Researcher: The target is an RNA recognition motif: MVKIFVGGLRPDVSELDLVMYISLYAQVNTIKVVRDKVTKRCKGYAFLEMASQAEAEKAVSMLNGETFSGQVLNIKISEEPAPAPKPYVKASKPYENRRPRS

The starting antibody Fv, with heavy (HC) and light (LC) chains each numbered sequentially, is: VH: QVELVQSGAEVKKPGESLKISCKGSGYTSPLNLIGWVRQAPGKGLEWMGIIHLEESNARYSPSFQGQVTISADKSISTAYLQWSSLKASDTAMYYCARVPIRSKTYYFDYWGQGTLVTVSS VL: DIALTQPASVSGSPGQSITISCTGTSSDVGDGYSVSWYQQHPGKAPKLMIYEVSKRPSGVSNRFSGSKSGNTASLTISGLQAEDEADYYCSSYNSGTITFVFGGGTKLTVL

Here is the predicted structure of the unmutated complex.
Amino acid sequence: MVKIFVGGLRPDVSELDLVMYISLYAQVNTIKVVRDKVTKRCKGYAFLEMASQAEAEKAVSMLNGETFSGQVLNIKISEEPAPAPKPYVKASKPYENRRPRS
Amino acid sequence: QVELVQSGAEVKKPGESLKISCKGSGYTSPLNLIGWVRQAPGKGLEWMGIIHLEESNARYSPSFQGQVTISADKSISTAYLQWSSLKASDTAMYYCARVPIRSKTYYFDYWGQGTLVTVSS
Amino acid sequence: DIALTQPASVSGSPGQSITISCTGTSSDVGDGYSVSWYQQHPGKAPKLMIYEVSKRPSGVSNRFSGSKSGNTASLTISGLQAEDEADYYCSSYNSGTITFVFGGGTKLTVL
């Protein structure tokens, strides 16, 4: 199974609504909406396990940049932990938006 | 094979609470969606709502929002439909049905046997 | 808001073919939307007969077929038999509102 990152989610997103939307385009096996432990509001992103690499690629190609509940989705395939990062002259994105380094 | 078994018929008075159940077996997927469908006597099928069994998120038809509560207990593969205060107009057959997750489609592939709820003085 | 329209009743004789229509808006039945059909005998739960417009689940007779043209889906029953006498419902899913809708149902009488 292949994991994808799904960003651009409203704080009130439900796992049900998200899975029913994405499953119209690609086969989803599991869903994890990342939530604040106290408030239970979504932190803006979720991780989904897709049935295969092909299903993960279909989800990205069909849904990245599409609108869901009034917000634009940011979808990408999650990478394995990366080797040490190359030197970079500009500041990284904030931690909550960081992706595994390749 | 998926099977859905519902709780037995209920005879209630207006104002009473009620919780009916739908127990599933034979699921082959870690994602299970269960819908609730009402059929008033001599009438058609009406979709009431749907629940993600594992996460207990529910979504309601606009006609039933605020009228019922849909919940689940994933440890026993059971979905519930609940009223806090029954009305005579709640007299109906209530079905649960599974919604498989598929590309391009949603439909109700396995149905429970129904639970008849009669609400009268 | 969203409605699927079916005839209230249809009838046919054994051996004939009959068609039940299900008409909605483009968001219900039109291009890119899926329709399913259910059979319900008196006192029994509904049974899925057709999904994705034209597909049959395992165990459903090939006498049952489905099609779509424009905003109208059709269920066709060929070689009509007495046990086909039942109520038939179409259903559709609206991805924009994340809702399901059923048609009003059609009573099929086999004469």

Modeller: All structures and binding changes here are computational predictions, not experimental observations.

Researcher: What happens with tyrosine in place of HC Pro30, which grazes target Asn29 and Thr30?

Modeller: The variant ranks worse. Tyrosine rests against Thr30, but HC His52 loses target Glu15 and Leu16, and HC Asn57 loses target Ser14. The ring may unsettle the neighbouring loop.

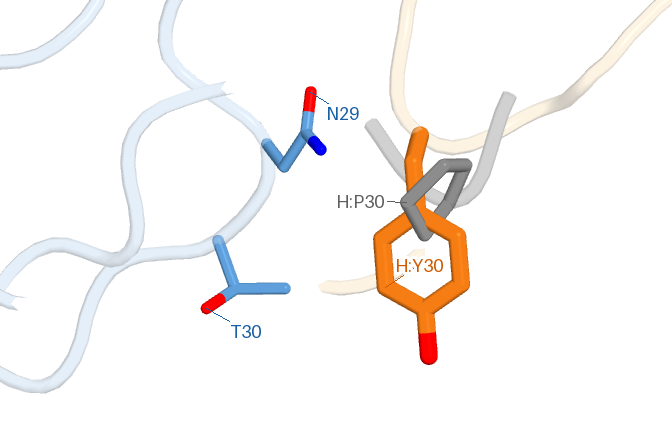
Tyrosine (orange) in place of HC Pro30 (gray), with target Asn29 and Thr30 (blue). In every panel, a dashed line is a polar contact in that particular model; only those that persist from model to model count as bonds in the text.

Researcher: Take isoleucine in place of HC Leu33, which contacts target Leu16 and Met20, plus asparagine in place of HC Arg102, which brushes target Ser23 and Leu24.

Modeller: Computed binding goes up sharply, making this the incumbent, the design to build on. Isoleucine keeps both contacts. Asparagine makes a backbone hydrogen bond with Ser23, meets target Gln27 and bonds to the target's Val28 backbone. HC Tyr106 also gains a bond to Ser23. This polar network plausibly helps, though neither mutation can be credited alone.

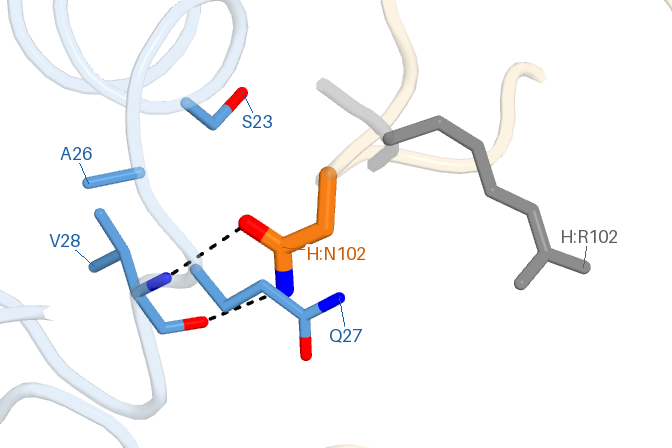
Asparagine in place of HC Arg102, with target Ser23, Ala26, Gln27 and Val28.

Researcher: And tryptophan in place of LC Phe100, which lies against target Met20?

Modeller: It is predicted to be severely damaging. The antibody docks differently, with tryptophan only skimming target Leu16. The larger ring probably cannot fit beside Met20.

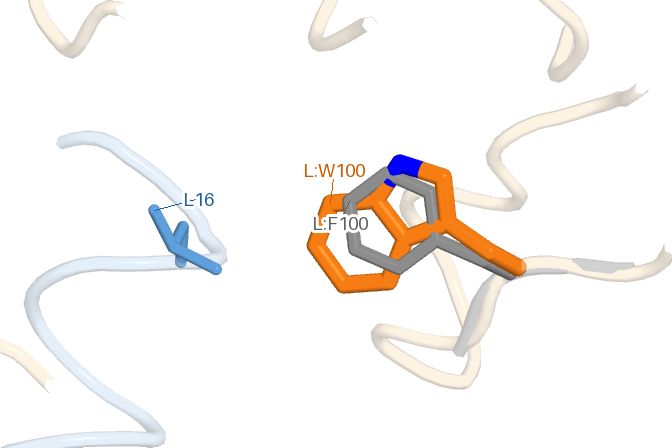
Tryptophan in place of LC Phe100 near target Leu16, with the old binder overlaid on the new pose.

Researcher: HC Glu55 touches the similarly charged target Glu15. What about tyrosine in its place?

Modeller: Computed binding goes down. Tyrosine meets target Met20, Tyr21 and Leu24 in a different pose, so any relief from repulsion seems outweighed by the rearrangement.

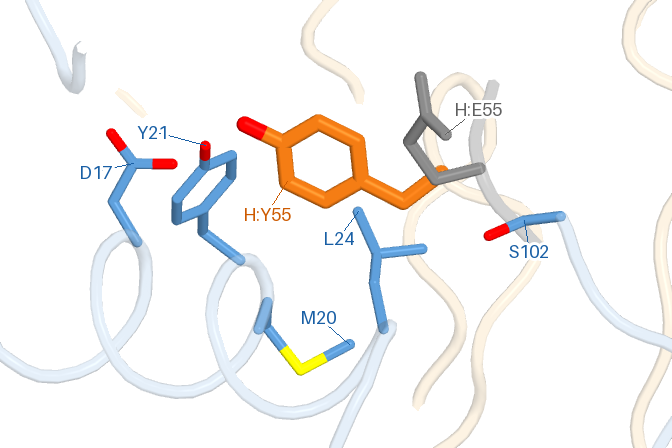
Tyrosine in place of HC Glu55 near target Met20, Tyr21 and Leu24, old binder overlaid.

Researcher: Consider glutamine in place of HC Tyr106 and lysine in place of LC Ile98. The tyrosine covers target Met20 and Leu24, hydrogen-bonding to Ser23 and the Met20 backbone; the isoleucine touches target Asp17.

Modeller: That ranks worse. Lysine forms a salt bridge with Asp17, and glutamine keeps all but the Ser23 bond. However, the pose shifts and HC Asn102 loses its hydrogen bonds, which may cost more than the bridge supplies.

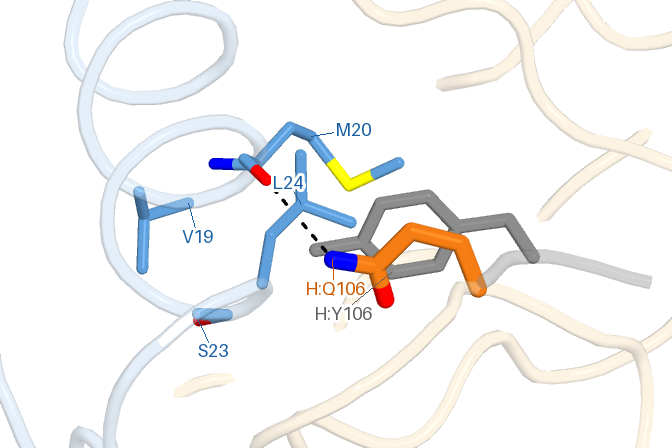
Glutamine in place of HC Tyr106, with target Val19, Met20, Ser23 and Leu24.

Researcher: What about lysine in place of HC Ala58, which grazes target Leu16, with methionine in place of LC Tyr93, which contacts target Met20?

Modeller: Computed binding goes down steeply. In a different pose, methionine meets Leu16 and lysine brushes target Met20 and Ser23. Losing the ring beside Met20 may contribute, as may the added charge.

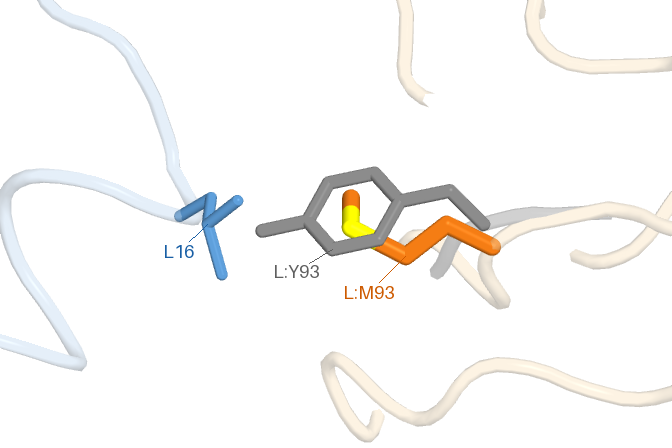
Methionine in place of LC Tyr93 near target Leu16, old binder overlaid.

Researcher: And threonine in place of HC Ser103, which lightly touches target Ser23 and Leu24?

Modeller: It is predicted to be advantageous and joins the incumbent. Its backbone hydrogen-bonds to that of Ser23. Serine does likewise in the starting design, so threonine's branching may simply steady the loop.

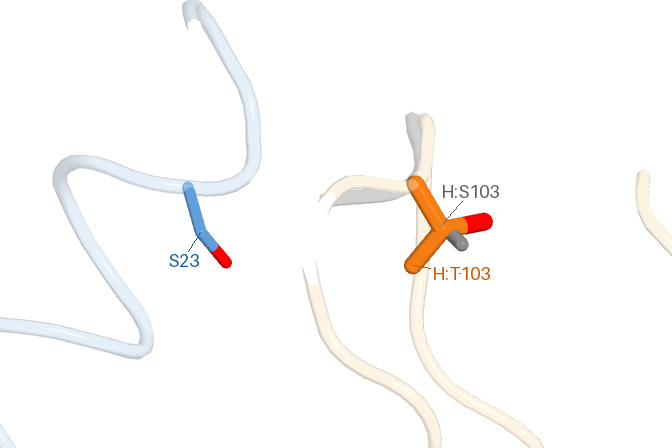
Threonine in place of HC Ser103 near target Ser23, old binder overlaid.

Researcher: Take alanine in place of HC Ser29, which has no stable contact, and glycine in place of LC Asp31, which touches target Arg101.

Modeller: The ranking hardly changes, so the incumbent stays. The pose shifts and neither new residue holds the target, suggesting the Arg101 contact is dispensable.

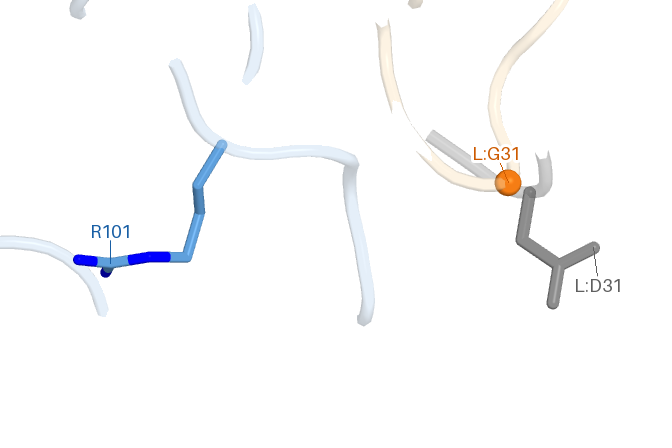
Glycine in place of LC Asp31, with target Arg101.

Researcher: What about leucine in place of HC His52 and glutamine in place of HC Asn57? The histidine contacts target Glu15 and Leu16. The asparagine touches target Ser14 and Leu16, hydrogen-bonding to Glu15 and the backbone of Glu15 and Leu16.

Modeller: This variant ranks better and becomes the incumbent. Leucine keeps histidine's partners, while glutamine preserves the bonds and lies against Ser14 and Glu15. The pair may fit the start of this helix more snugly, though the contacts change little.

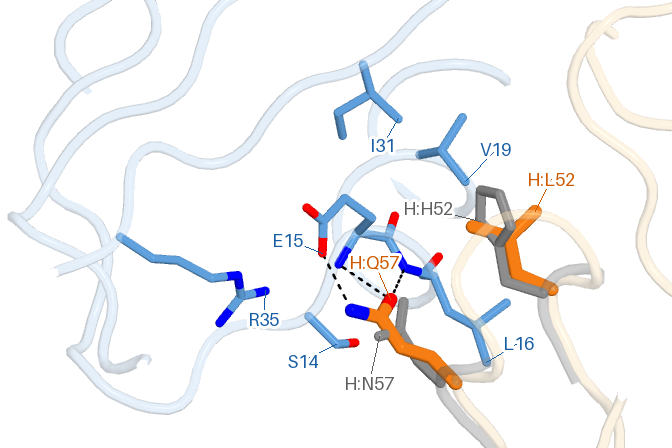
Leucine and glutamine in place of HC His52 and Asn57, with target Ser14, Glu15 and Leu16.

Researcher: And tyrosine in place of that HC Leu52, against target Glu15 and Leu16?

Modeller: It is predicted to be tolerated, without gain, so leucine stays. Tyrosine touches the same residues, suggesting there is room for a ring.

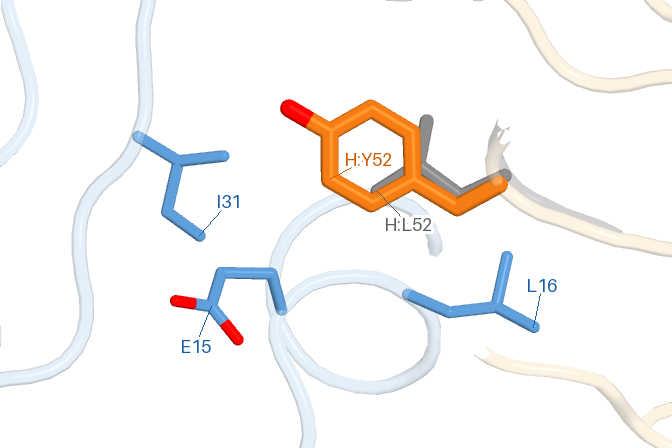
Tyrosine in place of HC Leu52, with target Glu15, Leu16 and Ile31.

Researcher: What about glutamate in place of HC Thr103, which now only skims target Ser23 and Leu24?

Modeller: Computed binding holds level, and threonine stays. The pose shifts, but glutamate remains just as peripheral, probably leaving its charge in solvent.

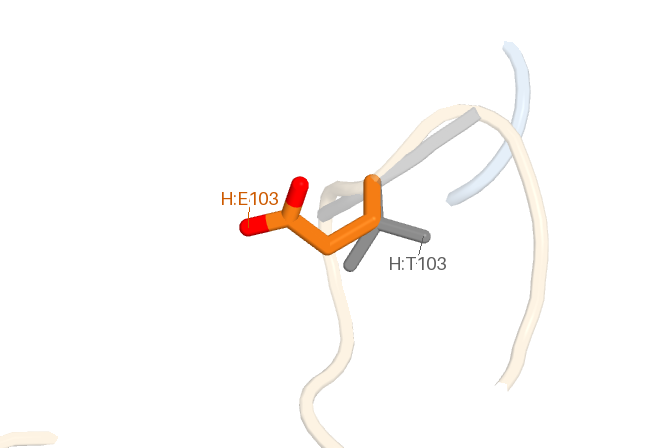
Glutamate in place of HC Thr103, with no target residue close enough to draw.

Researcher: Consider tryptophan in place of HC Asn102, which engages target Ser23, Gln27 and Val28, with leucine in place of LC Tyr93, beside target Met20.

Modeller: The variant ranks far worse. Neither new residue keeps a stable contact, the pose shifts, and HC Tyr106 loses its Ser23 bond. Tryptophan may be too bulky for this polar site, though either mutation could be responsible.

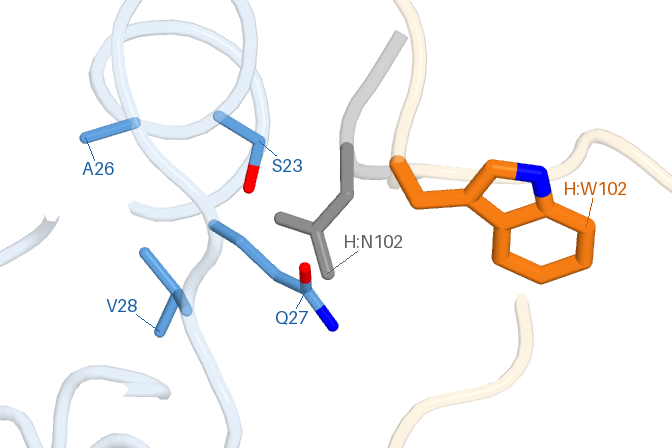
Tryptophan in place of HC Asn102, with target Ser23, Ala26, Gln27 and Val28.

Researcher: And serine in place of both HC Ala58, which grazes target Leu16, and LC Ile98, which contacts target Asp17?

Modeller: The pair is predicted to be tolerated, leaving the incumbent unchanged. In a shifted pose, HC Ser58 still grazes Leu16 while LC Ser98 lets go. A hydrophobic contact with charged Asp17 presumably offers little.

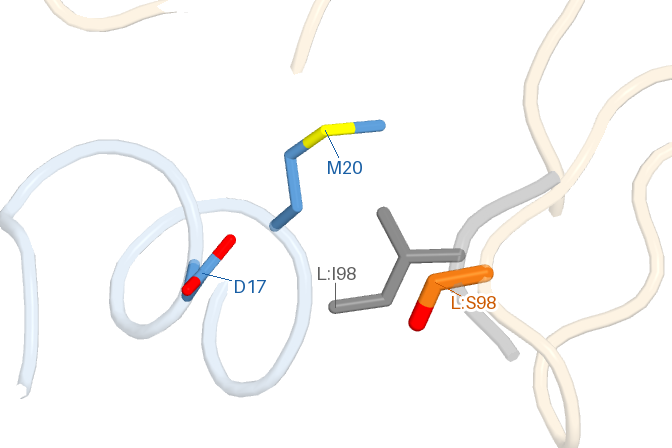
Serine in place of LC Ile98, with target Asp17 and Met20.

Researcher: Take serine in place of HC Asn102 and glycine in place of HC Tyr106, which together hold target Met20, Ser23, Leu24, Gln27 and Val28.

Modeller: Computed binding goes down. The pose shifts, serine only brushes Gln27 and Val28, and glycine has no lasting contact. Such small residues probably cannot replace the lost packing and hydrogen bonds.

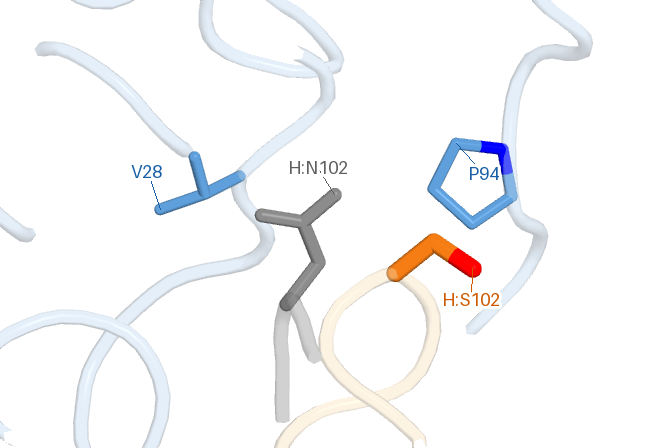
Serine in place of HC Asn102 near target Val28 and Pro94, old binder overlaid.

Researcher: What about phenylalanine in place of HC Glu55, against target Glu15, plus serine in place of HC Thr103, which skims target Ser23 and Leu24?

Modeller: It ranks about level and is not kept. Phenylalanine contacts target Glu15 and Ile31, while serine stays peripheral. Removing the repulsion might offset losing threonine, or both may matter little here.

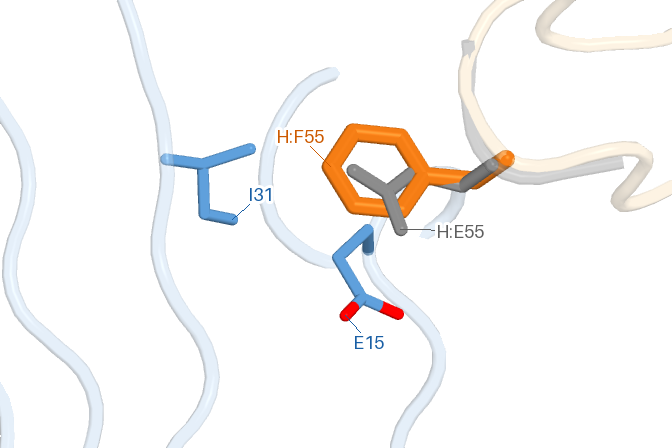
Phenylalanine in place of HC Glu55, with target Glu15 and Ile31.

Researcher: Consider methionine in place of HC Ile101, which brushes target Val19, Ser23 and Val28, with glutamine in place of HC Tyr106, on target Met20, Ser23 and Leu24.

Modeller: The combination is predicted to be damaging. Methionine settles against Val19 and Ser23 in a shifted pose, but glutamine lacks the Met20 backbone bond and HC Asn102 loses its Ser23 bond. Tyrosine's ring may help position the whole loop.

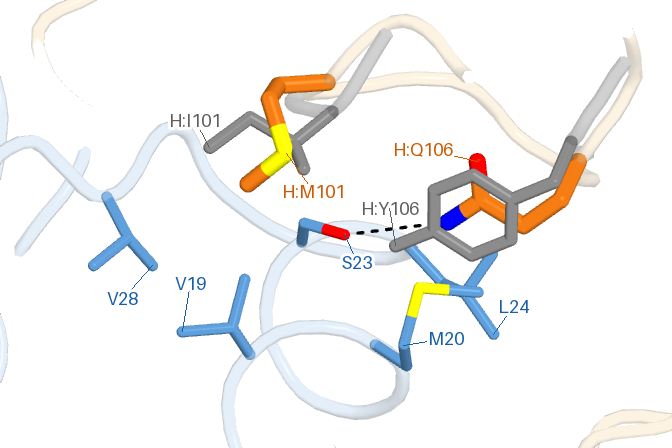
Methionine and glutamine in place of HC Ile101 and Tyr106, with target Val19, Met20, Ser23 and Leu24.

Researcher: And tryptophan in place of HC Ala58, which grazes target Leu16, with methionine in place of LC Tyr93, on target Met20?

Modeller: That ranks worse. Tryptophan still only grazes Leu16, and methionine scarcely reaches Met20. Lost aromatic packing is a plausible cause, although LC Tyr93 is never mutated alone.

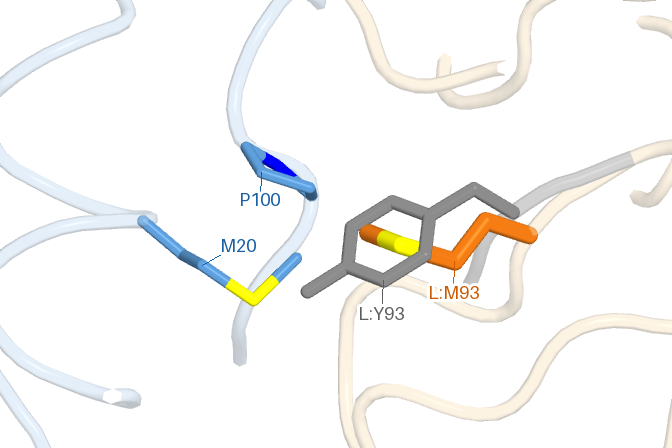
Methionine in place of LC Tyr93 near target Met20 and Pro100, old binder overlaid.

Researcher: Which variant ranks best overall?

Modeller: The one carrying HC Ile33, Leu52, Gln57, Asn102 and Thr103, with LC unchanged. It ranks far better than the start, with a confidently predicted interface: VH: QVELVQSGAEVKKPGESLKISCKGSGYTSPLNIIGWVRQAPGKGLEWMGIILLEESQARYSPSFQGQVTISADKSISTAYLQWSSLKASDTAMYYCARVPINTKTYYFDYWGQGTLVTVSS VL: DIALTQPASVSGSPGQSITISCTGTSSDVGDGYSVSWYQQHPGKAPKLMIYEVSKRPSGVSNRFSGSKSGNTASLTISGLQAEDEADYYCSSYNSGTITFVFGGGTKLTVL

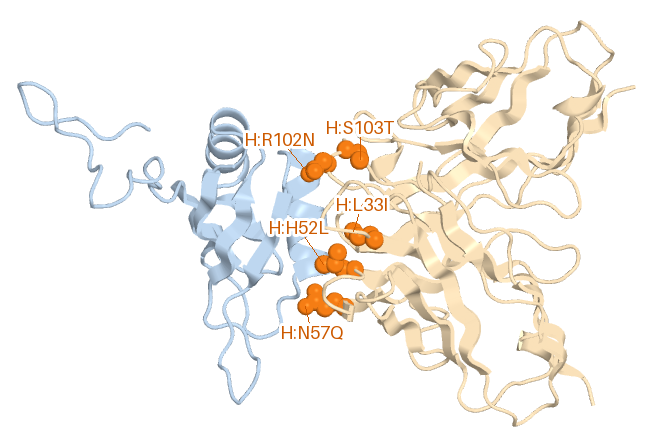
The final complex, with target pale blue, binder pale orange and mutated side chains as orange spheres.

Researcher: What does this target want from a binder?

Modeller: The predictions favor hydrophobic cover over target Leu16, Met20 and Leu24, supplied by aliphatic HC Ile33, Ile50 and Leu52 and the rings of HC Tyr106 and LC Tyr93. On either side, they favor amides that reach the target's backbone: HC Gln57 at Glu15 and Leu16, and HC Asn102 at Val28. HC Arg59 keeps a salt bridge to target Asp17, though its value is untested.

HC positions 52 and 103 allow some variety. The predictions argue against tyrosine at HC 30 or 55 and tryptophan at LC 100. They also disfavor replacing HC Asn102, HC Tyr106 or LC Tyr93, though that evidence comes entirely from paired mutations.